A helical minibinder against the transcriptional regulator CynR

The target is the HTH-type transcriptional regulator CynR from Streptococcus, or a domain of it: MIDLYLLEELVAFARFGTLAATAQHLRVTQPTVTRGMQKIEEELGVKIFDRKPNRITLTETGKLAVQEAQKLIDAQAAFIETIQNFDRHHAVIRIASVAPGPLFLTRKLHQHFQIEQLDRLLTLEHIEHVLTTRQADLVFSHKPLETPEMTSTYIGTEYLSVNVDNMVLPAGQTSLTFQDMNHMSFIVLSDIGVWKEIIHEQIPQATFLYQTGDESFTVILENSNLPYFVTNLSAAANHHQYPDTRRRKLDITDDTAQLDFFVTYRKEDENRLHAIISALQDAWSYDD

The starting design is a minibinder of 64 residues: SEEFLKGLENIIEFLAEEYGVSEEEVKEYYEEFEKKADSGLSNDQLLVEFFISFSEEEEERKRR

Here is the predicted structure of the unmutated complex.
């Protein structure tokens, strides 16, 4: 096996023409270069140099060896560059979710991870496709997915609550059921993912005023007493700078008002994703 | 109540701006809607049904 530093000495000799000039350029001693040239000849079993009393020149075999040595030196540089470039592109972690709550956690992690989010929520049926096509690397969902290529890790539980007008509730009431709300009217952001299906199934006789933007949602919220939903993760509710003195938060006691959340990812990426998955679990514990 | 009417005025202004119509037009729509509404509706229920009804008609008009 020939060390690359020996090939560098050979190429430098071809460039500078003397042992002294080669040693000076490489910032080594002349005996070091002499030993390196001898070692190259020993490893190859051929004469690379033509040694005369007053000078050293390359043989025809030596000229070819210089050309081939230069190719190996260039290949090493390309290897380093290719690996570094790949790692830079692989550093971005693409995240998707079936609900908006888990995505709010990722905002705290942008200081430590390079994160890109899909600009829409998913349904369960799209999770596998999004992962296999590499549109995402981590998908938050309320059901685990286990296949030969994919696995899921539990992150935490999201709880649905409701803010209801103080004037329509008995004093001291802190909880209610979905059935208690089945004739009420609500303001709801239209992009609530899986929670939309749950509220429609659980309170089918309720009326929902869906809003697509934060501005319209805020205007109606500030100018009415309409109840609205929040979760333990809802940064949209915490995003409102407006104290809500007209409404009281009530826990919804139905089992369907809570969802266990998992991240699903490709098994091949487990080592790369381990740090961000741990960080998500820690972040979820603080928001609970 | 006075608080409800104030909130309603703000919502009418918002809808007028959102759909590019006069506040008078939105107010007249609300007044006709209220006259036809079920007398058992709470103020919040009336507001929601008005908002949905107006928005649906304006979205339908835009498609044409």
């Amino acid at each position: 096996m020939i060390d690359l530093y020996l090939l560098e000495e050979l190429v430098a000799f071809a460039r500078f023409g003397t042992l002294a000039a080669t040693a000076q350029h490489l910032r080594v001693t002349q005996p070091t270069v002499t030993r390196g040239m001898q070692k190259i000849e020993e490893e190859l079993g051929v004469k690379i140099f033509d040694r005369k009393p007053n000078r050293i020149t390359l043989t025809e075999t030596g000229k070819l060896a210089v050309q081939e040595a230069q190719k190996l030196i260039d290949a090493q540089a390309a290897f380093i560059e290719t690996i570094q470039n790949f790692d830079r592109h692989h550093a971005v972690i693409r995240i998707a979710s079936v609900a908006p709550g888990p995505l709010f956690l990722t905002r705290k992690l942008h200081q430590h991870f390079q994160i890109e989010q899909l600009d829409r929520l998913l349904t369960l049926e799209h999770i596998e496709h999004v992962l296999t096509t590499r549109q995402a690397d981590l998908v938050f969902s309320h059901k685990p997915l286990e296949t030969p290529e994919m696995t899921s890790t539990y992150i935490g539980t999201e709880y649905l609550s409701v803010n209801v007008d103080n004037m329509v509730l008995p004093a001291g009431q802190t909880s209610l059921t979905f059935q208690d709300m089945n004739h009420m009217s609500f303001i709801v952001l239209s992009d609530i993912g899986v929670w939309k299906e749950i509220i429609h199934e659980q309170i089918p006789q309720a009326t929902f005023l869906y809003q697509t933007g934060d501005e319209s949602f805020t205007v109606i919220l500030e100018n009415s007493n309409l109840p609205y939903f929040v979760t333990n993760l809802s940064a949209a509710a915490n995003h409102h700078q407006y104290p809500d003195t007209r409404r009281r938060k009530l826990d919804i006691t139905d089992d369907t008002a809570q969802l266990d959340f998992f991240v699903t990812y490709r098994k091949e990426d487990e080592n790369r994703l381990h740090a961000i998955i741990s960080a998500l679990q820690d972040a979820w514990s603080y928001d609970d | 109540s006075e608080e409800f009417l104030k909130g309603l005025e703000n919502i009418i202004e918002f809808l007028a701006e959102e759909y590019g119509v006069s506040e008078e037009e939105v107010k007249e729509y609300y007044e006709e809607f209220e006259k036809k509404a079920d007398s058992g509706l709470s103020n919040d229920q009336l507001l929601v049904e008005f908002f949905i009804s107006f928005s649906e008609e304006e979205e339908e008009r835009k498609r044409r």

The target site combines a helix (E215, S216, V219, I220, N223), strand residues (S185, I187, T207, L209, Y210, Q211) and a loop (S224, N225, L226). Below, residues numbered above 64 are always the target's, and the rest are the binder's. The binder's first helix sets N10 and I11 against N223, and F14 against S216 and V219. Its third helix brings D44 to the loop, Q45 to the backbone of H183, V48 to S185, L209 and L226, and F51 to L209, Q211 and I220.

All structures and binding outcomes here are computational predictions, not measurements. Each round is compared with the current lead, initially the starting design.

Round 1 combines F14->A and D44->E, and predicted binding is weaker. Alanine loses the ring's contacts with target S216 and V219. The binder settles in a different pose, with E44 against V219 instead of the loop. Loss of the aromatic surface is a plausible cause, and the starting design remains the current lead.

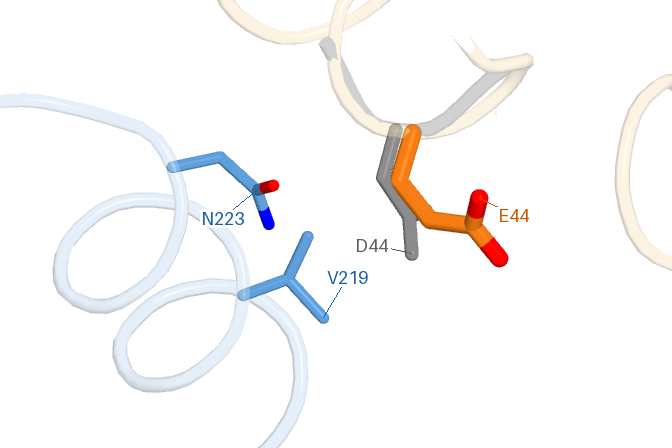
D44->E near target V219 and N223, with the old binder laid onto the new pose; the old side chain is gray, the new one orange and the target blue. In every panel, a dashed line is a polar contact in that particular model; the text goes by what most predictions agree on, which may be fewer bonds.

Round 2 pairs E17->R with D44->E, and predicted binding is stronger. E17 had no stable partner, whereas arginine forms a salt bridge with target E215. E44 keeps the aspartate's contacts with N225 and L226, including the hydrogen bond to the N225 backbone, but no longer lies close to the like-charged D165. Either electrostatic change could help, and both replacements enter the current lead.

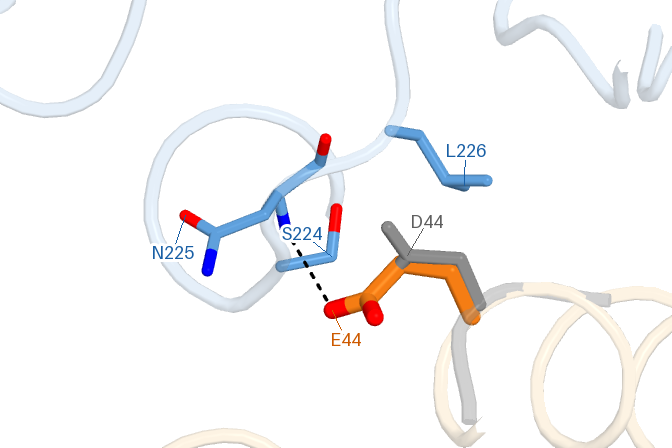
D44->E with target S224, N225 and L226.

In round 3, L8->M and F14->Q are predicted to impair binding severely. L8 only grazed target N223, while F14 lay across E215, S216 and V219. The variant cannot be placed reliably, so its contacts are unknown, but a flexible polar amide is probably a poor substitute for a broad ring.

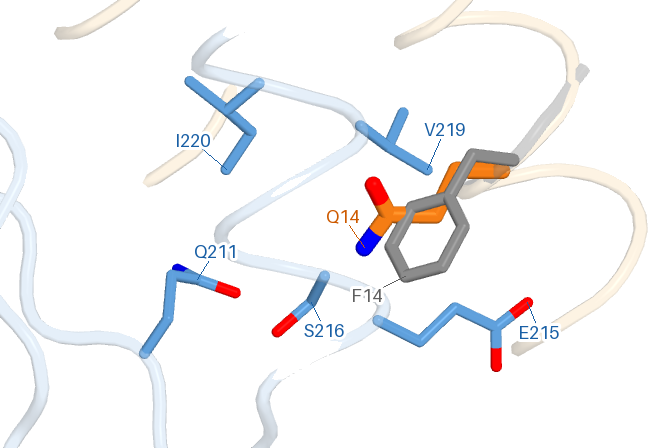
F14->Q laid onto the earlier pose, with target Q211, E215, S216, V219 and I220.

Round 4 tries Q45->Y and E49->Q, and predicted affinity is much lower. Both original residues were peripheral, Q45 brushing target H183 and S185, and E49 brushing T207. No dependable pose emerges, and such light contacts do not explain so large a loss.

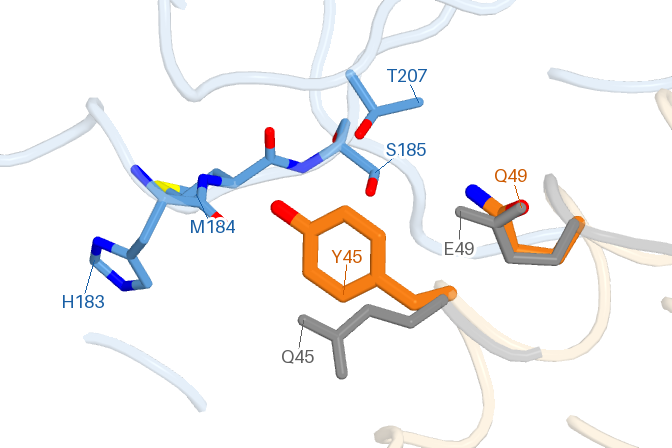
Q45->Y and E49->Q laid onto the earlier pose, with target H183, M184, S185 and T207.

The replacements of round 5, I11->L and R17->Q, are strongly disfavored by the calculation. I11 rested on target N223, and R17 paired with E215. Neutral glutamine cannot make that salt bridge, and leucine branches at a different carbon from isoleucine. Either could matter, but the variant's placement is too uncertain to tell.

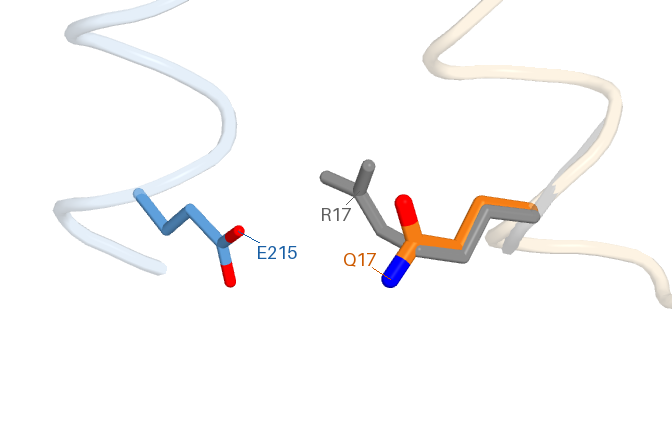
R17->Q laid onto the earlier pose, with target E215.

With F14->M and Q45->H in round 6, predicted binding is greatly reduced. Again there is no trustworthy pose. Methionine is hydrophobic but lacks the flat face that F14 presented to target E215, S216 and V219, which suggests that shape matters here. Histidine, replacing a marginal contact with H183 and S185, may also contribute.

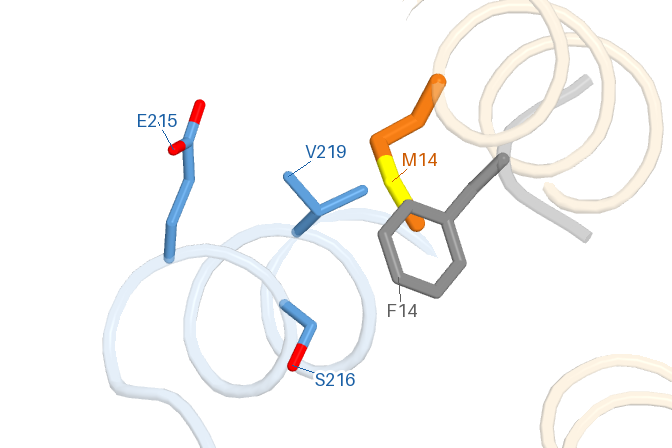
F14->M with target E215, S216 and V219.

Round 7 introduces G7->A and R17->L, and predicted binding is far weaker. G7 lay just within reach of target N223, where an added methyl group might crowd the interface. Leucine removes the positive charge that complemented E215. With no reliable pose, both explanations remain inferences.

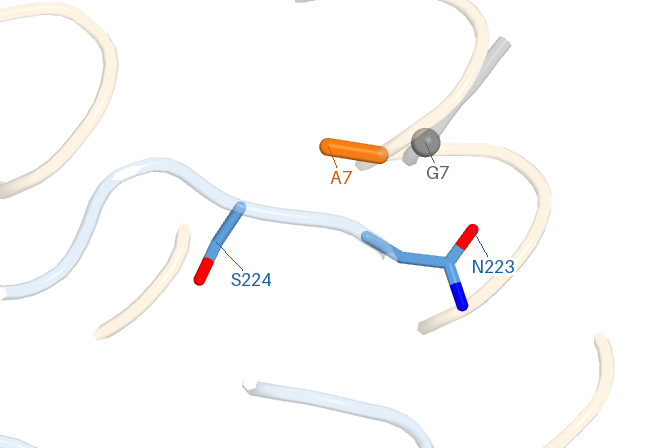
G7->A laid onto the earlier pose, with target N223 and S224.

In round 8, E44->K and F51->V sharply lower predicted affinity. E44 hydrogen-bonded to the target N225 backbone, and F51 spanned L209, Q211 and I220. Lysine cannot accept a hydrogen bond as a carboxylate does, and valine is probably too short to cover the same surface. The calculation finds no convincing placement.

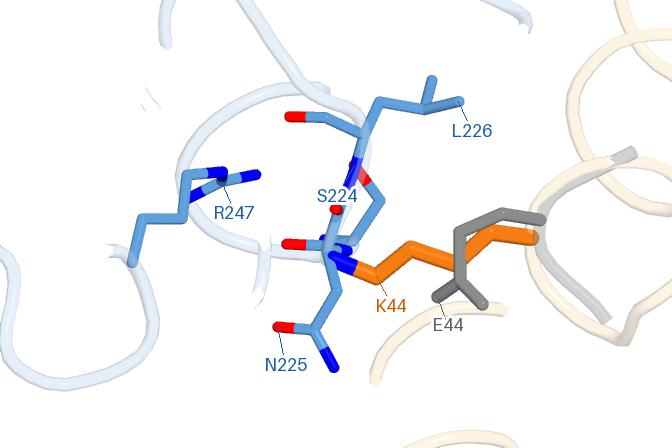
E44->K laid onto the earlier pose, with target S224, N225, L226 and R247.

Round 9 combines I11->L with E49->N, and predicted binding is much weaker. The binder adopts another pose, in which residue 11 trades target N223 for L209 and residue 49 loses its faint contact with T207. Even chemically conservative replacements can apparently unsettle this arrangement.

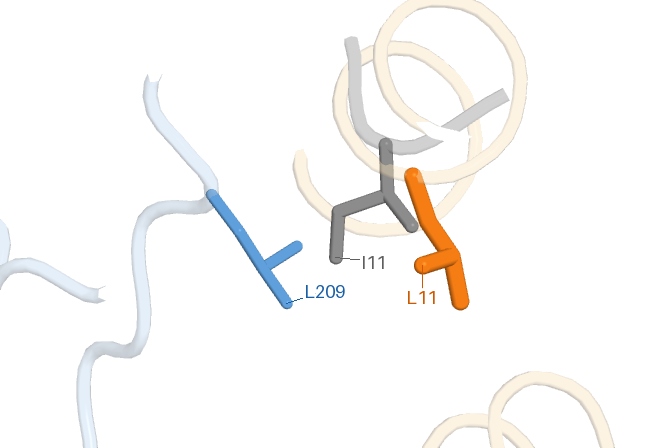
I11->L with target L209, the old binder laid onto the new pose.

For F14->V and R17->K in round 10, predicted affinity is far lower. Both positions leave the target helix: V14 meets T207 and L209, while K17 hydrogen-bonds to T207 and the backbones of H183 and Q205. Lysine keeps the charge, yet the E215 salt bridge is gone. A positive charge alone seems insufficient to hold the pose, at least without the ring at 14.

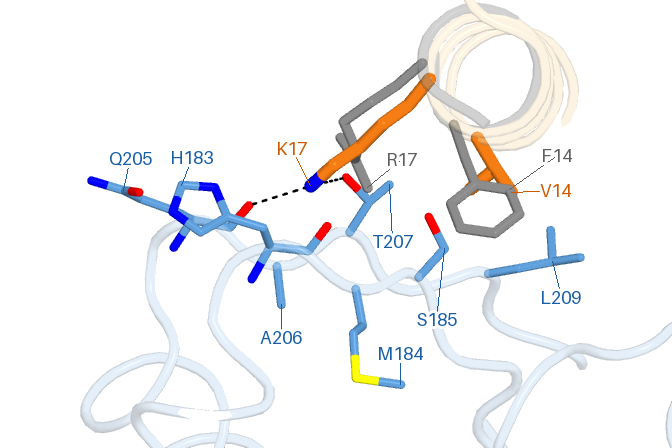
F14->V and R17->K with target H183, M184, S185, Q205, A206, T207 and L209, the old binder laid onto the new pose.

Round 11 tests I11->Y and Q45->E, and predicted binding is essentially unchanged. Tyrosine extends beyond target N223 to V219 and I220, hydrogen-bonding to the I220 and N223 backbones. E45 turns a glancing contact into a hydrogen bond with S185. The pose shifts, however, taking F51 off L209 and bringing E18 near the like-charged E215. Gains and losses may cancel, and the round 2 design remains the current lead.

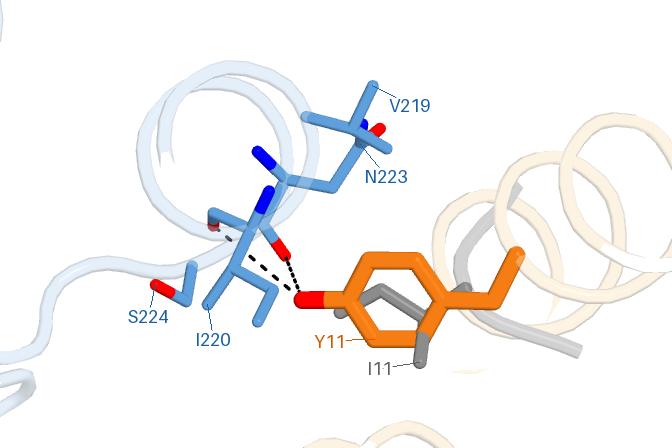
I11->Y with target V219, I220, N223 and S224.

Round 12 joins Q45->E to I52->N, and predicted binding is improved. E45 hydrogen-bonds to target S185 and lies against L209. Residue 52 exchanges a nonpolar contact with L209 for hydrogen bonds to Q211 and the Y210 backbone; an amide, able to both donate and accept, suits such exposed strand groups. As the pose shifts, F51 moves from L209 to S216, and E18 approaches E215. The new polar contacts probably outweigh that repulsion, and this variant becomes the current lead.

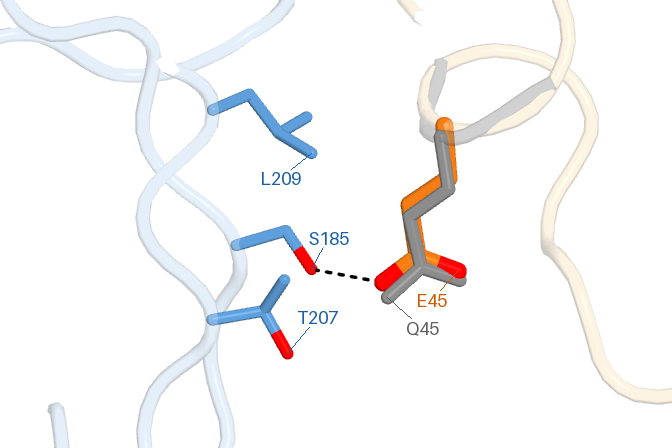
Q45->E with target S185, T207 and L209, the old binder laid onto the new pose.

In round 13, G7->Q and I11->L are predicted to impair binding. Glutamine makes fuller contact with target N223 than glycine did, and leucine touches V219 and N223 just as isoleucine did. These contacts do not explain the decline, although every variant carrying L11 has fared worse.

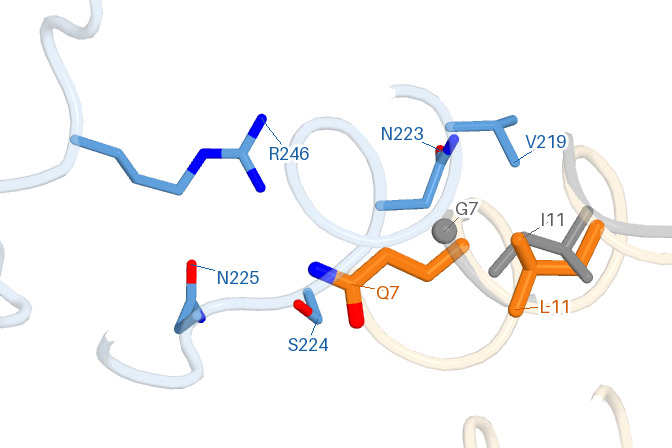
I11->L and G7->Q with target V219, N223, S224, N225 and R246.

Round 14 makes E45->R and F51->Y, and predicted binding is reduced. Arginine lies along target T207 and L209 but forfeits the hydrogen bond to S185, and N52 loses its bond to the Y210 backbone. Tyrosine keeps the ring's contacts with S216 and I220 without adding a hydrogen bond. The weakened attachment to the strands is a likely cause.

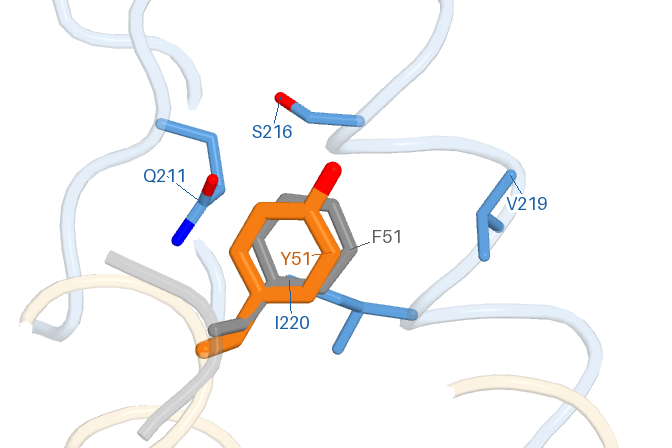
F51->Y with target Q211, S216, V219 and I220.

With G7->Q and E44->L in round 15, predicted binding is far weaker. G7 skimmed target N223, E44 lay against S224 and L226, and the variant has no credible pose. Since Q7 was compatible with a defined pose in round 13, suspicion falls on placing a purely nonpolar side chain beside the loop's polar groups.

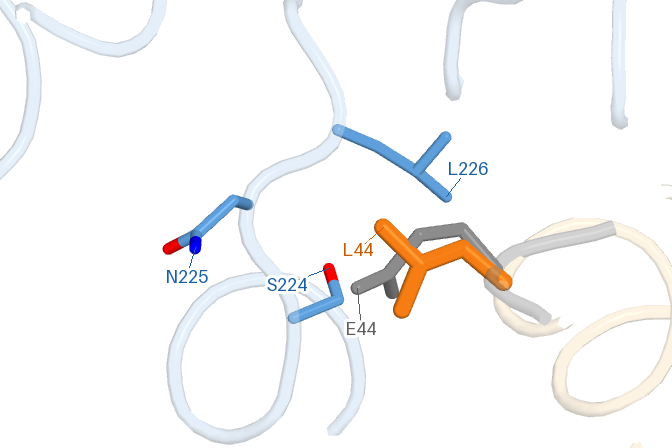
E44->L laid onto the earlier pose, with target S224, N225 and L226.

Round 16 brings F14->Y and E18->K, and predicted affinity is higher. Tyrosine preserves the ring's contacts with target E215 and V219 and adds a hydrogen bond to E215. K18 has no steady partner, but it removes a negative charge from beside that same glutamate. Both changes suit an acidic neighbor, though their contributions cannot be separated, and both are kept.

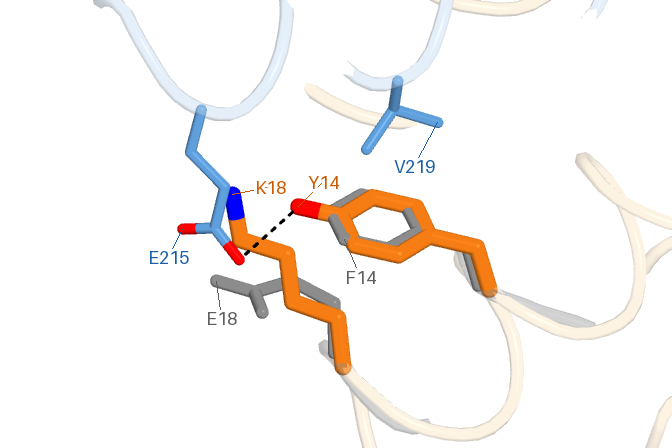
F14->Y and E18->K with target E215 and V219.

The round 16 design is the best overall, with a confidently modelled interface and much stronger predicted binding than the start. It carries F14->Y, E17->R, E18->K, D44->E, Q45->E and I52->N: SEEFLKGLENIIEYLARKYGVSEEEVKEYYEEFEKKADSGLSNEELLVEFFNSFSEEEEERKRR

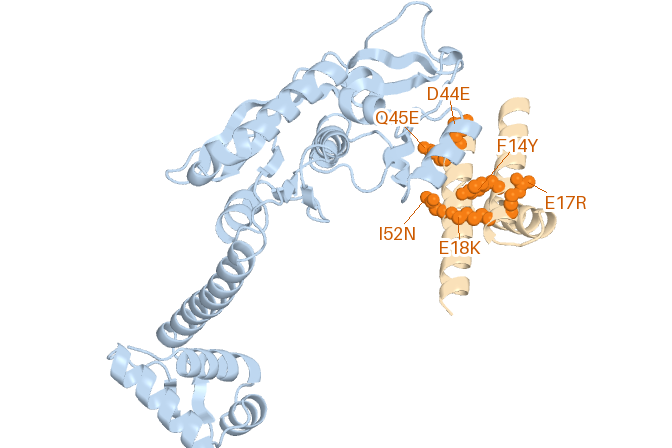
The final complex, with the target pale blue, the binder pale orange and side chains that differ from the start as orange spheres.

The predictions favor a binder that holds the target helix, strands and loop together. On the first helix, N10 hydrogen-bonds to N223 with I11 alongside, and position 14 needs an aromatic ring over V219, with tyrosine also bonding to E215. Positive residues are favored at 17 and 18, although neither has a steady contact in the final model. On the third helix, V48 and F51 supply nonpolar bulk, valine against I187, L209 and I220, and phenylalanine against S216 and I220. Around them, the favored side chains are polar: glutamate at 44 for the N225 backbone, glutamate at 45 for S185, and asparagine at 52 for Y210 and Q211.

Because replacements came in pairs, the warnings are provisional. The predictions argue against losing the ring at 14 or 51, replacing G7 or R17, leucine at 11, lysine or leucine at 44, rings or arginine at 45, neutral amides at 49, and acidic side chains near target E215.